# Side-chain choices in a minibinder for Phl p 11

The starting design is a helical minibinder of 64 residues with no well-defined position on its target, the pollen allergen Phl p 11 from timothy grass (Phleum pratense). All structures and binding effects described here are computed predictions, not measurements.

Target sequence: DKGPGFVVTGRVYCDPCRAGFETNVSHNVQGATVAVDCRPFNGGESKLKAEATTDGLGWYKIEIDQDHQEEICEVVLAKSPDTTCSEIEEFRDRARVPLTSNNGIKQQGIRYANPIAFFRKEPLKECGGILQAYDLRDAPETP

Starting binder: MDKEKIEEVIKDLPEEDKKNVKKILKRFQPYYEEYGKDFVKKIVKIEQAHQGDDPAKYILQLLN

A model of the two together, with the target as the first chain:
């Protein structure tokens, strides 16, 4: 085919509170490097499929030119351009993304991955107060 | 980080689970030390709502 099978897009931000979710002191990370890695469902090594960098709003776009039906694919953080917010935390360094056409989606274009984040090594001093004010209902259900 | 408090929480887990719990609890250690377990549970529940159950559900079970 003349175009890629999928375009994977998502956003990278800095989590200065080490919260695991975006807060009002978080910011988008321009120039971050991310990669799409895929591994077979039944086990085996992950293989690098593509890399990209984030734009001025923290968004990346990665073109994937093949169907990965029997693979689990993830967008994985690789490098932060911001030395003050460059920690990669296991379990929060990647987002799963389906790269297969057999999932009932008629449009074969865009796959959105959840936002992923680099962390500050130490939370900002104000983070305790900020997080105390959060309510479970503050989770973003309406984009 | 207070290693004795963490070890008490996880002492009966298999070694693989202990390792995973320690990594995740390190992320929250300043909050645990200053505000205690219930504050960390609140943050993890909010994270669960944004990110899904893994590993938040596991951490919540271990903190009960």
């Amino acid at each position: 085919d003349k175009g890629p099978g999928f375009v994977v897009t998502g956003r990278v931000y800095c989590d200065p509170c080490r919260a695991g979710f975006e807060t009002n002191v978080s910011h988008n990370v321009q120039g971050a490097t991310v990669a799409v890695d895929c591994r077979p469902f039944n086990g085996g090594e992950s293989k690098l499929k593509a890399e990209a960098t984030t734009d001025g709003l923290g968004w990346y776009k990665i073109e994937i030119d093949q169907d990965h039906q029997e693979e689990i694919c993830e967008v994985v953080l690789a490098k932060s351009p911001d030395t003050t917010c460059s920690e990669i935390e296991e379990f929060r360094d990647r987002a799963r993304v389906p790269l297969t056409s057999n999932n009932g989606i008629k449009q074969q274009g865009i796959r959105y991955a959840n936002p992923i984040a680099f962390f500050r090594k130490e939370p900002l001093k104000e983070c305790g107060g900020i997080l105390q004010a959060y309510d479970l209902r503050d989770a973003p259900e309406t984009p | 980080m207070d290693k004795e408090k963490i070890e008490e929480v996880i002492k009966d887990l298999p070694e693989e689970d202990k390792k995973n719990v320690k990594k995740i609890l390190k992320r929250f250690q300043p909050y645990y030390e200053e505000y205690g377990k219930d504050f960390v549970k609140k943050i993890v529940k909010i994270e669960q709502a944004h990110q899904g159950d893994d590993p938040a559900k596991y951490i919540l079970q271990l903190l009960n």

Each variant mutates the best design so far and is judged against it. Target residues are identified as such, and all others belong to the binder.

## 1. Positions 43 and 51

Q: What happens with leucine in place of Ile43 and asparagine in place of Gln51, both in helix 3?

A: The pair is computed to be slightly favorable and is kept. The binder now takes a defined position, with Leu43 against target Leu131 and Asn51 against target Arg92. Either reshaped side chain may fit better.

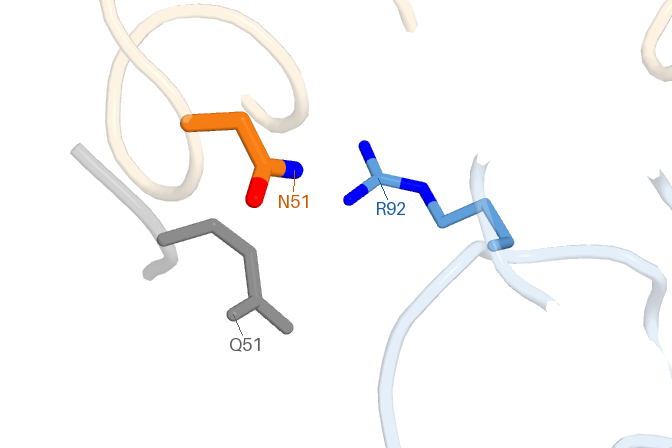
Asparagine (orange) in place of Gln51 (gray) near target Arg92 (blue), with the old binder overlaid on the new pose. The close-ups each come from a single predicted structure, whose polar contacts are dashed; the text follows the consensus of the predictions, so the two can differ.

## 2. Positions 35 and 46

Q: What about histidine in place of Tyr35 and tyrosine in place of Ile46?

A: This variant is computed to be unfavorable. Tyr35 in helix 2 normally meets target Gly128, and Ile46 in helix 3 meets target Phe21 and Tyr134. With both replaced, the binder's placement becomes uncertain, perhaps because a ring crowds position 46.

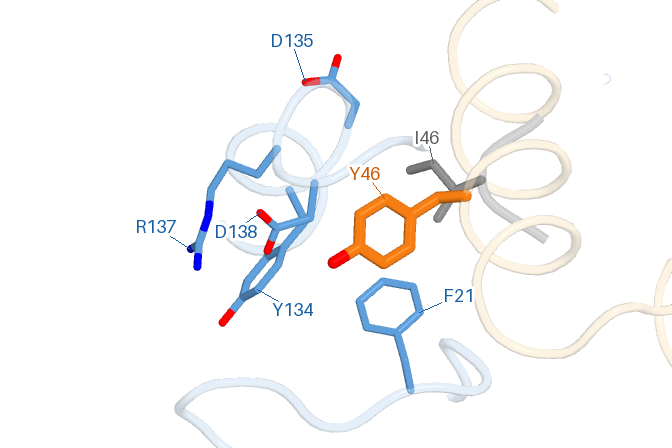
Tyrosine in place of Ile46, with target Phe21, Tyr134 and Asp135.

## 3. Positions 30 and 51

Q: How do arginine in place of Pro30 and aspartate in place of Asn51 fare?

A: Together they are computed to be unfavorable. Beforehand, Pro30 in helix 2 touches target Pro123 and Asn51 touches target Arg92. Although aspartate could attract that arginine, the variant has no reliable pose, leaving the cause unclear.

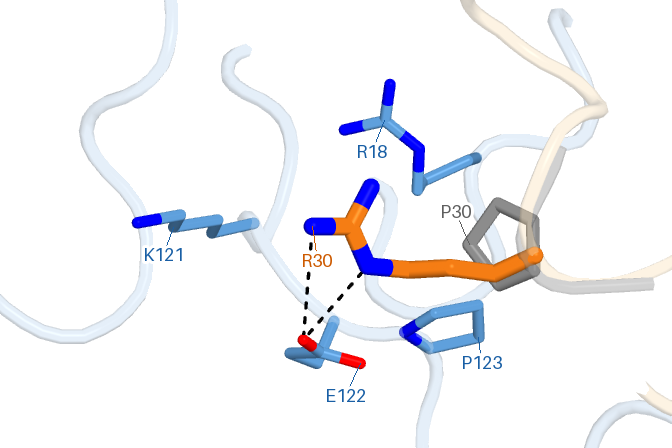
Arginine in place of Pro30, with target Arg18, Glu122 and Pro123.

## 4. Positions 28 and 56

Q: What follows from leucine in place of Phe28 and histidine in place of Ala56?

A: The result is computed to be favorable, and both carry forward. Position 28 in helix 2 only grazes the target either way. In helix 4, where alanine has no lasting contact, His56 rests on target Phe91 and hydrogen-bonds to target Arg92. Lys19 also gains a salt bridge to target Glu90. A fuller grip on this loop may explain the gain, though neither mutation is tested alone.

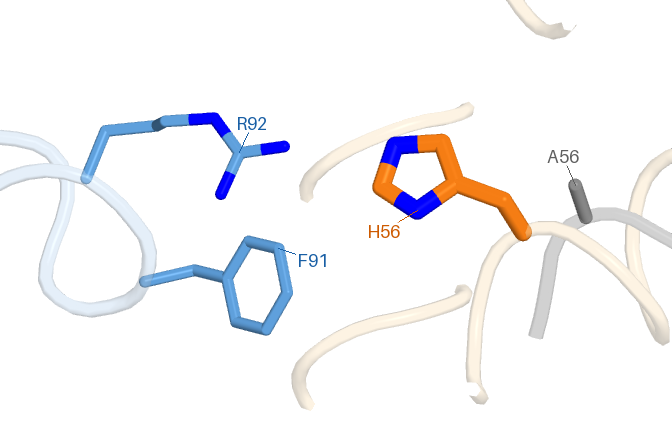
Histidine in place of Ala56, with target Phe91 and Arg92.

## 5. Positions 31 and 53

Q: What is the effect of histidine in place of Tyr31 and glutamine in place of Asp53?

A: It is computed to be unfavorable. In helix 2, the smaller histidine keeps tyrosine's hydrogen bond to the backbone of target Cys17 but no longer reaches target Cys127 and Leu131. In a binder loop, neutral Gln53 gives up the salt bridge to target Arg92. Either loss could matter.

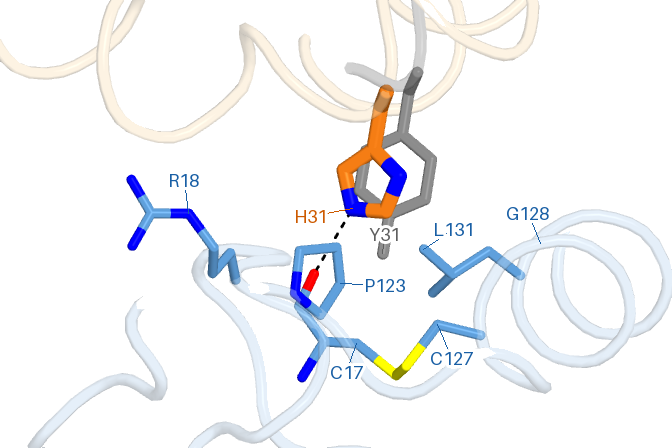
Histidine in place of Tyr31, with target Cys17, Pro123, Cys127 and Leu131.

## 6. Positions 27 and 31

Q: What about asparagine in place of Arg27 and valine in place of Tyr31?

A: These helix 2 mutations are computed to be strongly unfavorable. Arg27 ordinarily hydrogen-bonds to the target backbone at Arg18 and Ala19 and pairs with target Glu89, while Tyr31 bonds to target Cys17. The shorter replacements probably cannot span these gaps, and no clear pose remains.

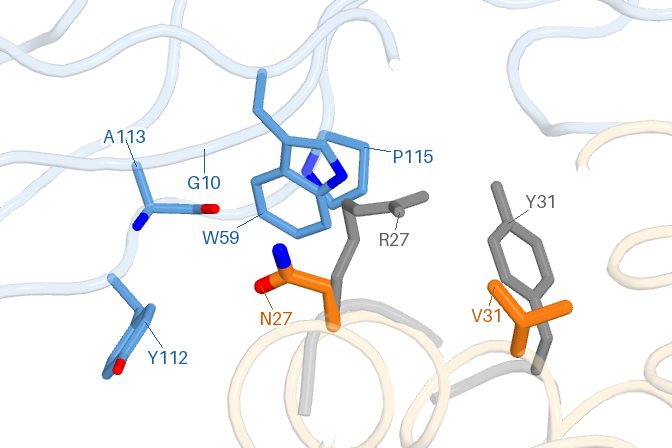
Asparagine in place of Arg27 and valine in place of Tyr31, with target Trp59 and Tyr112 and the old binder overlaid on the new pose.

## 7. Positions 47 and 50

Q: How does helix 3 respond to leucine in place of Glu47 and tryptophan in place of His50?

A: The change is computed to be strongly unfavorable, and the binder loses its defined position. Leucine cannot reproduce the salt bridge from Glu47 to target Arg92, and tryptophan may be too bulky where His50 meets target Phe21.

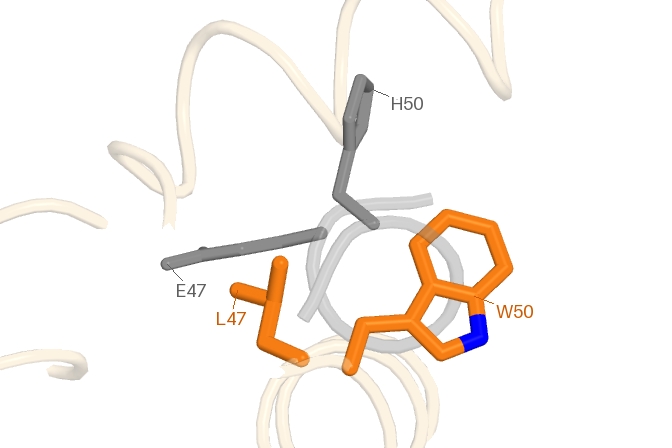
Leucine in place of Glu47 and tryptophan in place of His50, with the old binder overlaid on the new pose.

## 8. Positions 31 and 46

Q: What comes of isoleucine in place of Tyr31 and tryptophan in place of Ile46?

A: The combination is computed to be strongly unfavorable, with no dependable placement. Isoleucine lacks tyrosine's hydrogen-bonding hydroxyl, and tryptophan may overfill the space Ile46 occupies among target Phe21, Tyr134, Asp135 and Leu136.

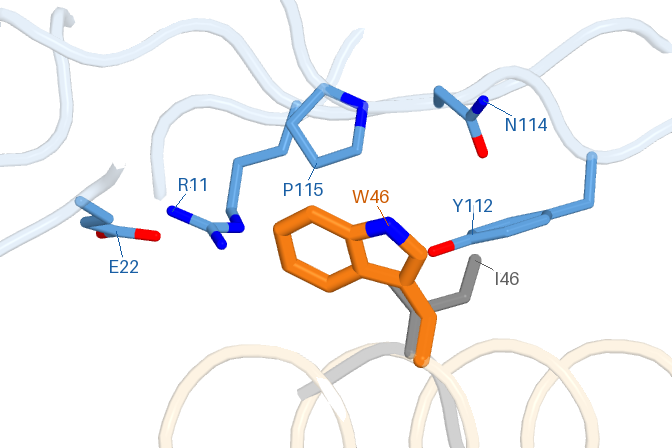
Tryptophan in place of Ile46, with target Arg11, Glu22 and Tyr112 and the old binder overlaid on the new pose.

## 9. Positions 20 and 53

Q: What happens with lysine in place of both Asn20 and Asp53?

A: This is computed to be unfavorable. Both positions, in helix 2 and the loop respectively, still touch target Phe91, but the salt bridge from position 53 to target Arg92 disappears. Glutamine there also loses it, suggesting that the negative charge is useful.

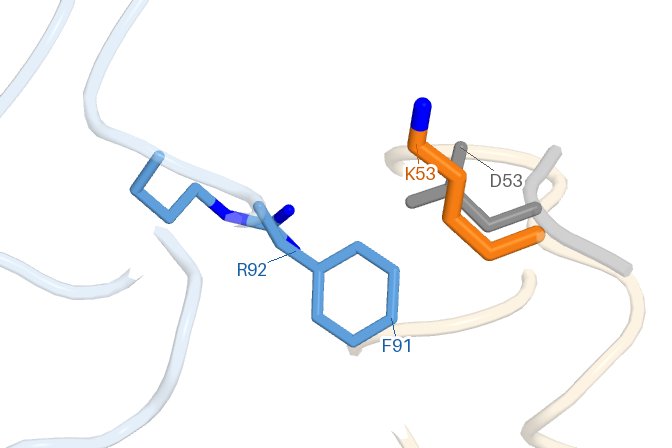
Lysine in place of Asp53, with target Phe91 and Arg92.

## 10. Positions 46 and 51

Q: How do tyrosine in place of Ile46 and lysine in place of Asn51 fare?

A: They are computed to be strongly unfavorable, and the pose is unresolved. Tyrosine may crowd isoleucine's site by target Phe21, while lysine brings positive charge where asparagine touches target Arg92. Every variant with an aromatic residue at 46 ranks lower, though each carries a second mutation.

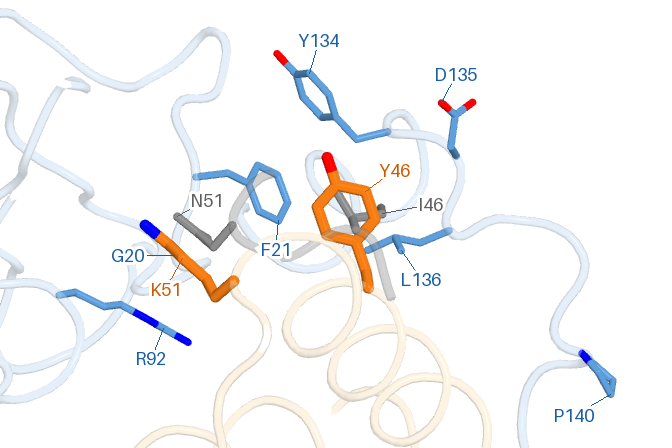
Tyrosine in place of Ile46 and lysine in place of Asn51, with target Phe21, Arg92 and Tyr134.

## 11. Positions 20 and 49

Q: What about phenylalanine in place of Asn20 and glutamate in place of Ala49?

A: Computed to be favorable, this variant becomes the best design so far. Phe20 keeps asparagine's contact with target Phe91, which gains Glu16, Lys19 and Lys23 as neighbors and loses Ile24, Asp53 and Pro55. In helix 3, Ala49 only brushes the target and Glu49 has no stable partner. Packing between aromatic rings is a plausible explanation, but it is not isolated.

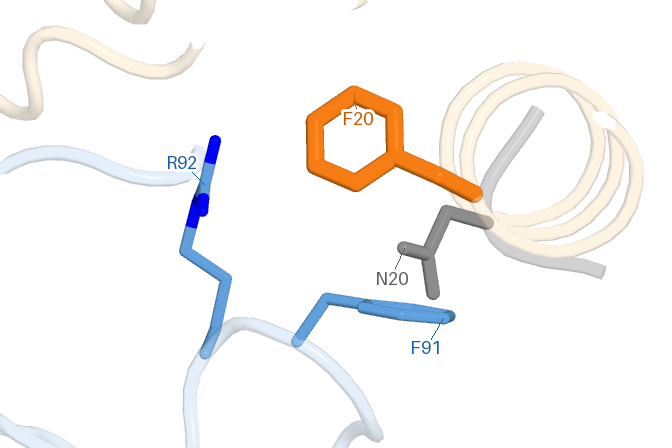
Phenylalanine in place of Asn20, with target Phe91 and Arg92.

## 12. Positions 49 and 51

Q: What follows from lysine in place of Glu49 and threonine in place of Asn51?

A: The pair is computed to be about neutral and is not kept. Lys49 gains a hydrogen bond to the backbone of target Leu136. Thr51 still touches target Arg92 but lacks asparagine's bond to the backbone of target Gly20. Gain and loss may cancel.

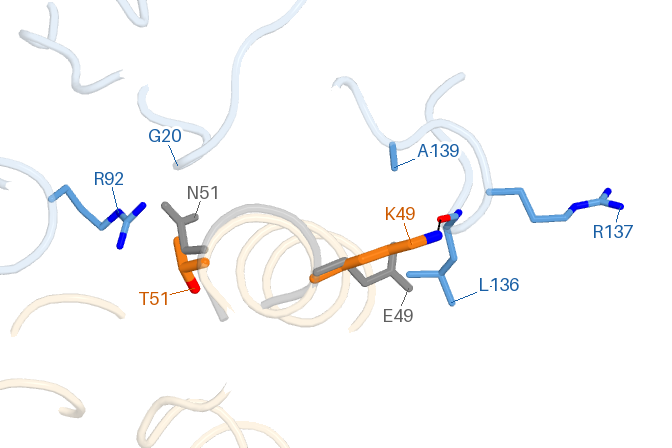
Lysine in place of Glu49 and threonine in place of Asn51, with target Gly20, Arg92 and Leu136.

## 13. Positions 39 and 47

Q: How does helix 3 take threonine in place of Phe39 and aspartate in place of Glu47?

A: The outcome is computed to be unfavorable. Thr39 trades phenylalanine's packing against target Leu131 and Gln132 for a hydrogen bond to the latter. Asp47 preserves the salt bridge to target Arg92 but loses packing there and on target Gly20. The smaller side chains seem to cover too little surface.

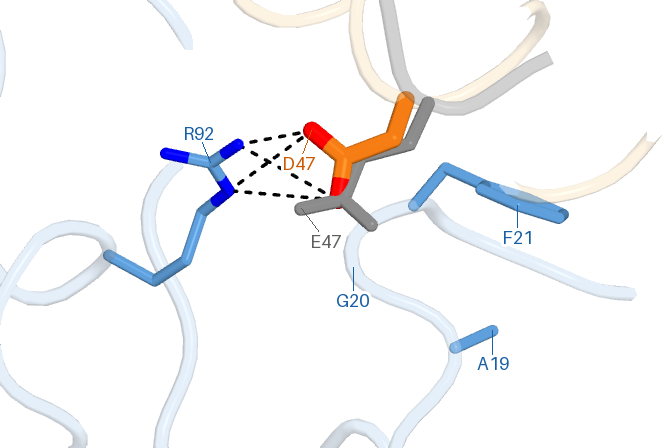
Aspartate in place of Glu47, with target Gly20, Phe21 and Arg92.

## 14. Positions 30 and 48

Q: What happens with arginine in place of Pro30 and valine in place of Gln48?

A: The effect is computed to be roughly neutral, so neither is adopted. Arg30 forms a salt bridge to target Glu122, where proline by now has no lasting contact, and position 48 in helix 3 stays off the interface. His56 loses its hydrogen bond to target Arg92, possibly offsetting the new bridge.

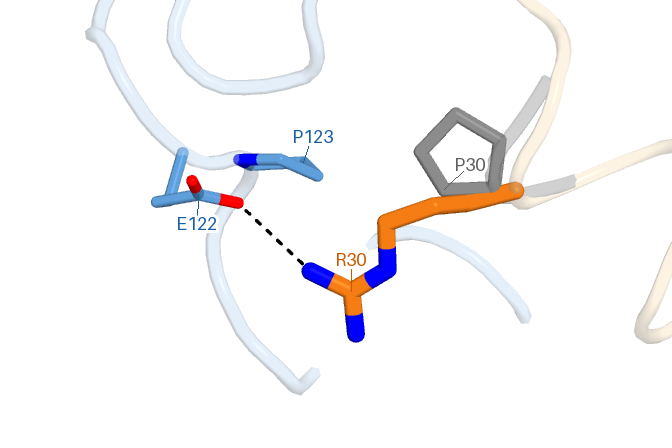
Arginine in place of Pro30, with target Glu122 and Pro123.

## 15. Position 41

Q: What does leucine in place of Lys41 do?

A: It is computed to be slightly unfavorable. Neither side chain at this helix 3 position engages the target steadily, so direct contacts do not explain the result, although nearby Leu43 loses touch with target Phe21.

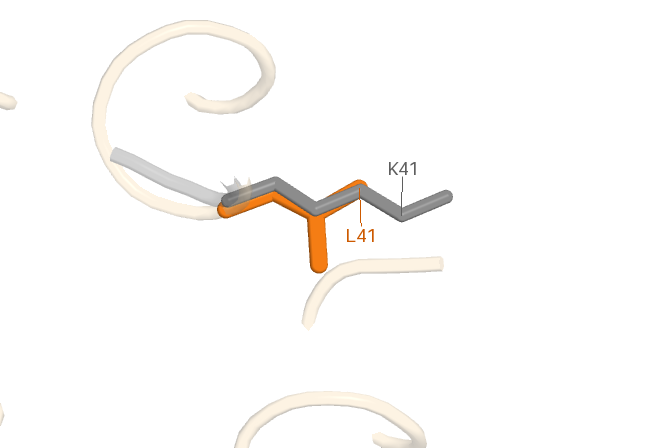
Leucine in place of Lys41, with no target residue near enough to draw.

## 16. Positions 39 and 47

Q: What about glutamine in place of Phe39 and isoleucine in place of Glu47?

A: This variant is computed to be strongly unfavorable and has no settled pose. It removes both the ring on target Leu131 and the charge facing target Arg92. The milder setback in variant 13, which retains an acid at 47, suggests that this charge matters.

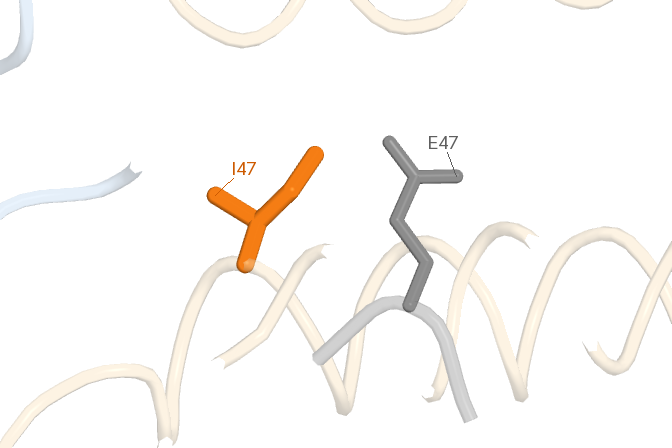
Isoleucine in place of Glu47, with the old binder overlaid on the new pose.

## 17. Position 23

Q: How does methionine in place of Lys23 fare?

A: The mutation is computed to be essentially neutral and is left behind. From helix 2, methionine keeps lysine's contact with target Phe91 and adds target Glu89 and Glu90. Meanwhile Arg27 loses packing on target Glu89 and Leu43 on target Phe21, so contact may simply be redistributed.

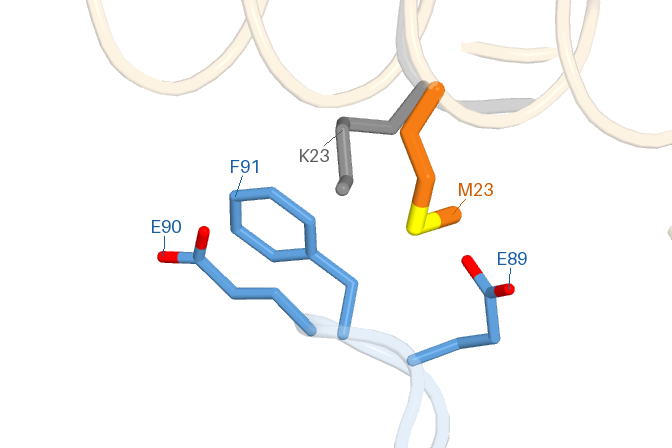
Methionine in place of Lys23, with target Glu89, Glu90 and Phe91.

## 18. Position 50

Q: What does lysine in place of His50 do?

A: It is computed to be favorable and is kept. Lys50 in helix 3 retains histidine's contact with target Phe21 and also reaches target Pro140. The gain belongs to this single mutation, perhaps because lysine's long, flexible chain can lie against both rings.

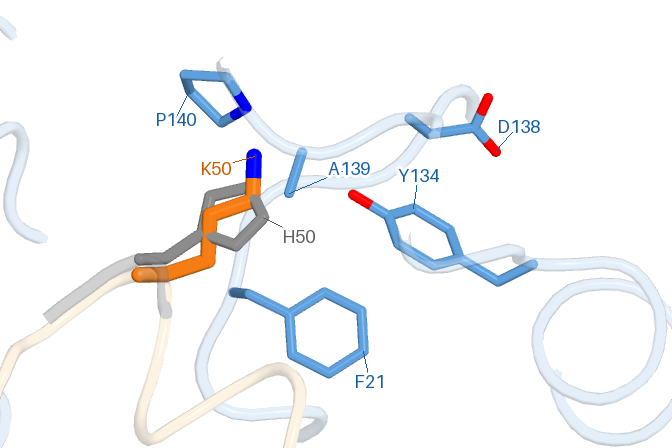
Lysine in place of His50, with target Phe21, Tyr134 and Pro140.

## What the target wants from a binder

Variant 18 is the best overall and is computed to be far more favorable than the start. It carries Phe20, Leu28, Leu43, Glu49, Lys50, Asn51 and His56, and its interface is predicted with confidence.

Final binder: MDKEKIEEVIKDLPEEDKKFVKKILKRLQPYYEEYGKDFVKKLVKIEQEKNGDDPHKYILQLLN

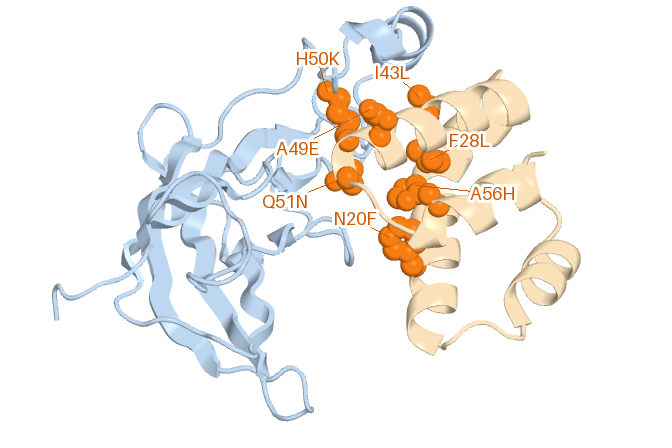
The final complex, with the target pale blue, the binder pale orange and side chains that differ from the start as orange spheres.

The predictions favor acidic and polar partners around target Arg92: Glu47 and Asp53 for salt bridges, His56 for a hydrogen bond, and a small neutral residue such as Asn51 alongside. Next door, target Phe91 takes the ring of Phe20 and the chains of Lys19 and Lys23, with Lys19 also pairing with target Glu90.

They also favor long hydrogen-bonding side chains that reach the target's backbone, as Arg27, Tyr31 and Lys42 do. The target's hydrophobic surface of Phe21, Leu131, Tyr134 and Leu136 suits aromatic residues at 31 and 39, aliphatic ones at 43 and 46, and a flexible lysine at 50.

The models argue against shortening 27, 31 or 39, putting large rings at 46 or 50, removing the acids at 47 or 53, and charging 51. These cautions come from paired mutations, so each position's share remains an inference.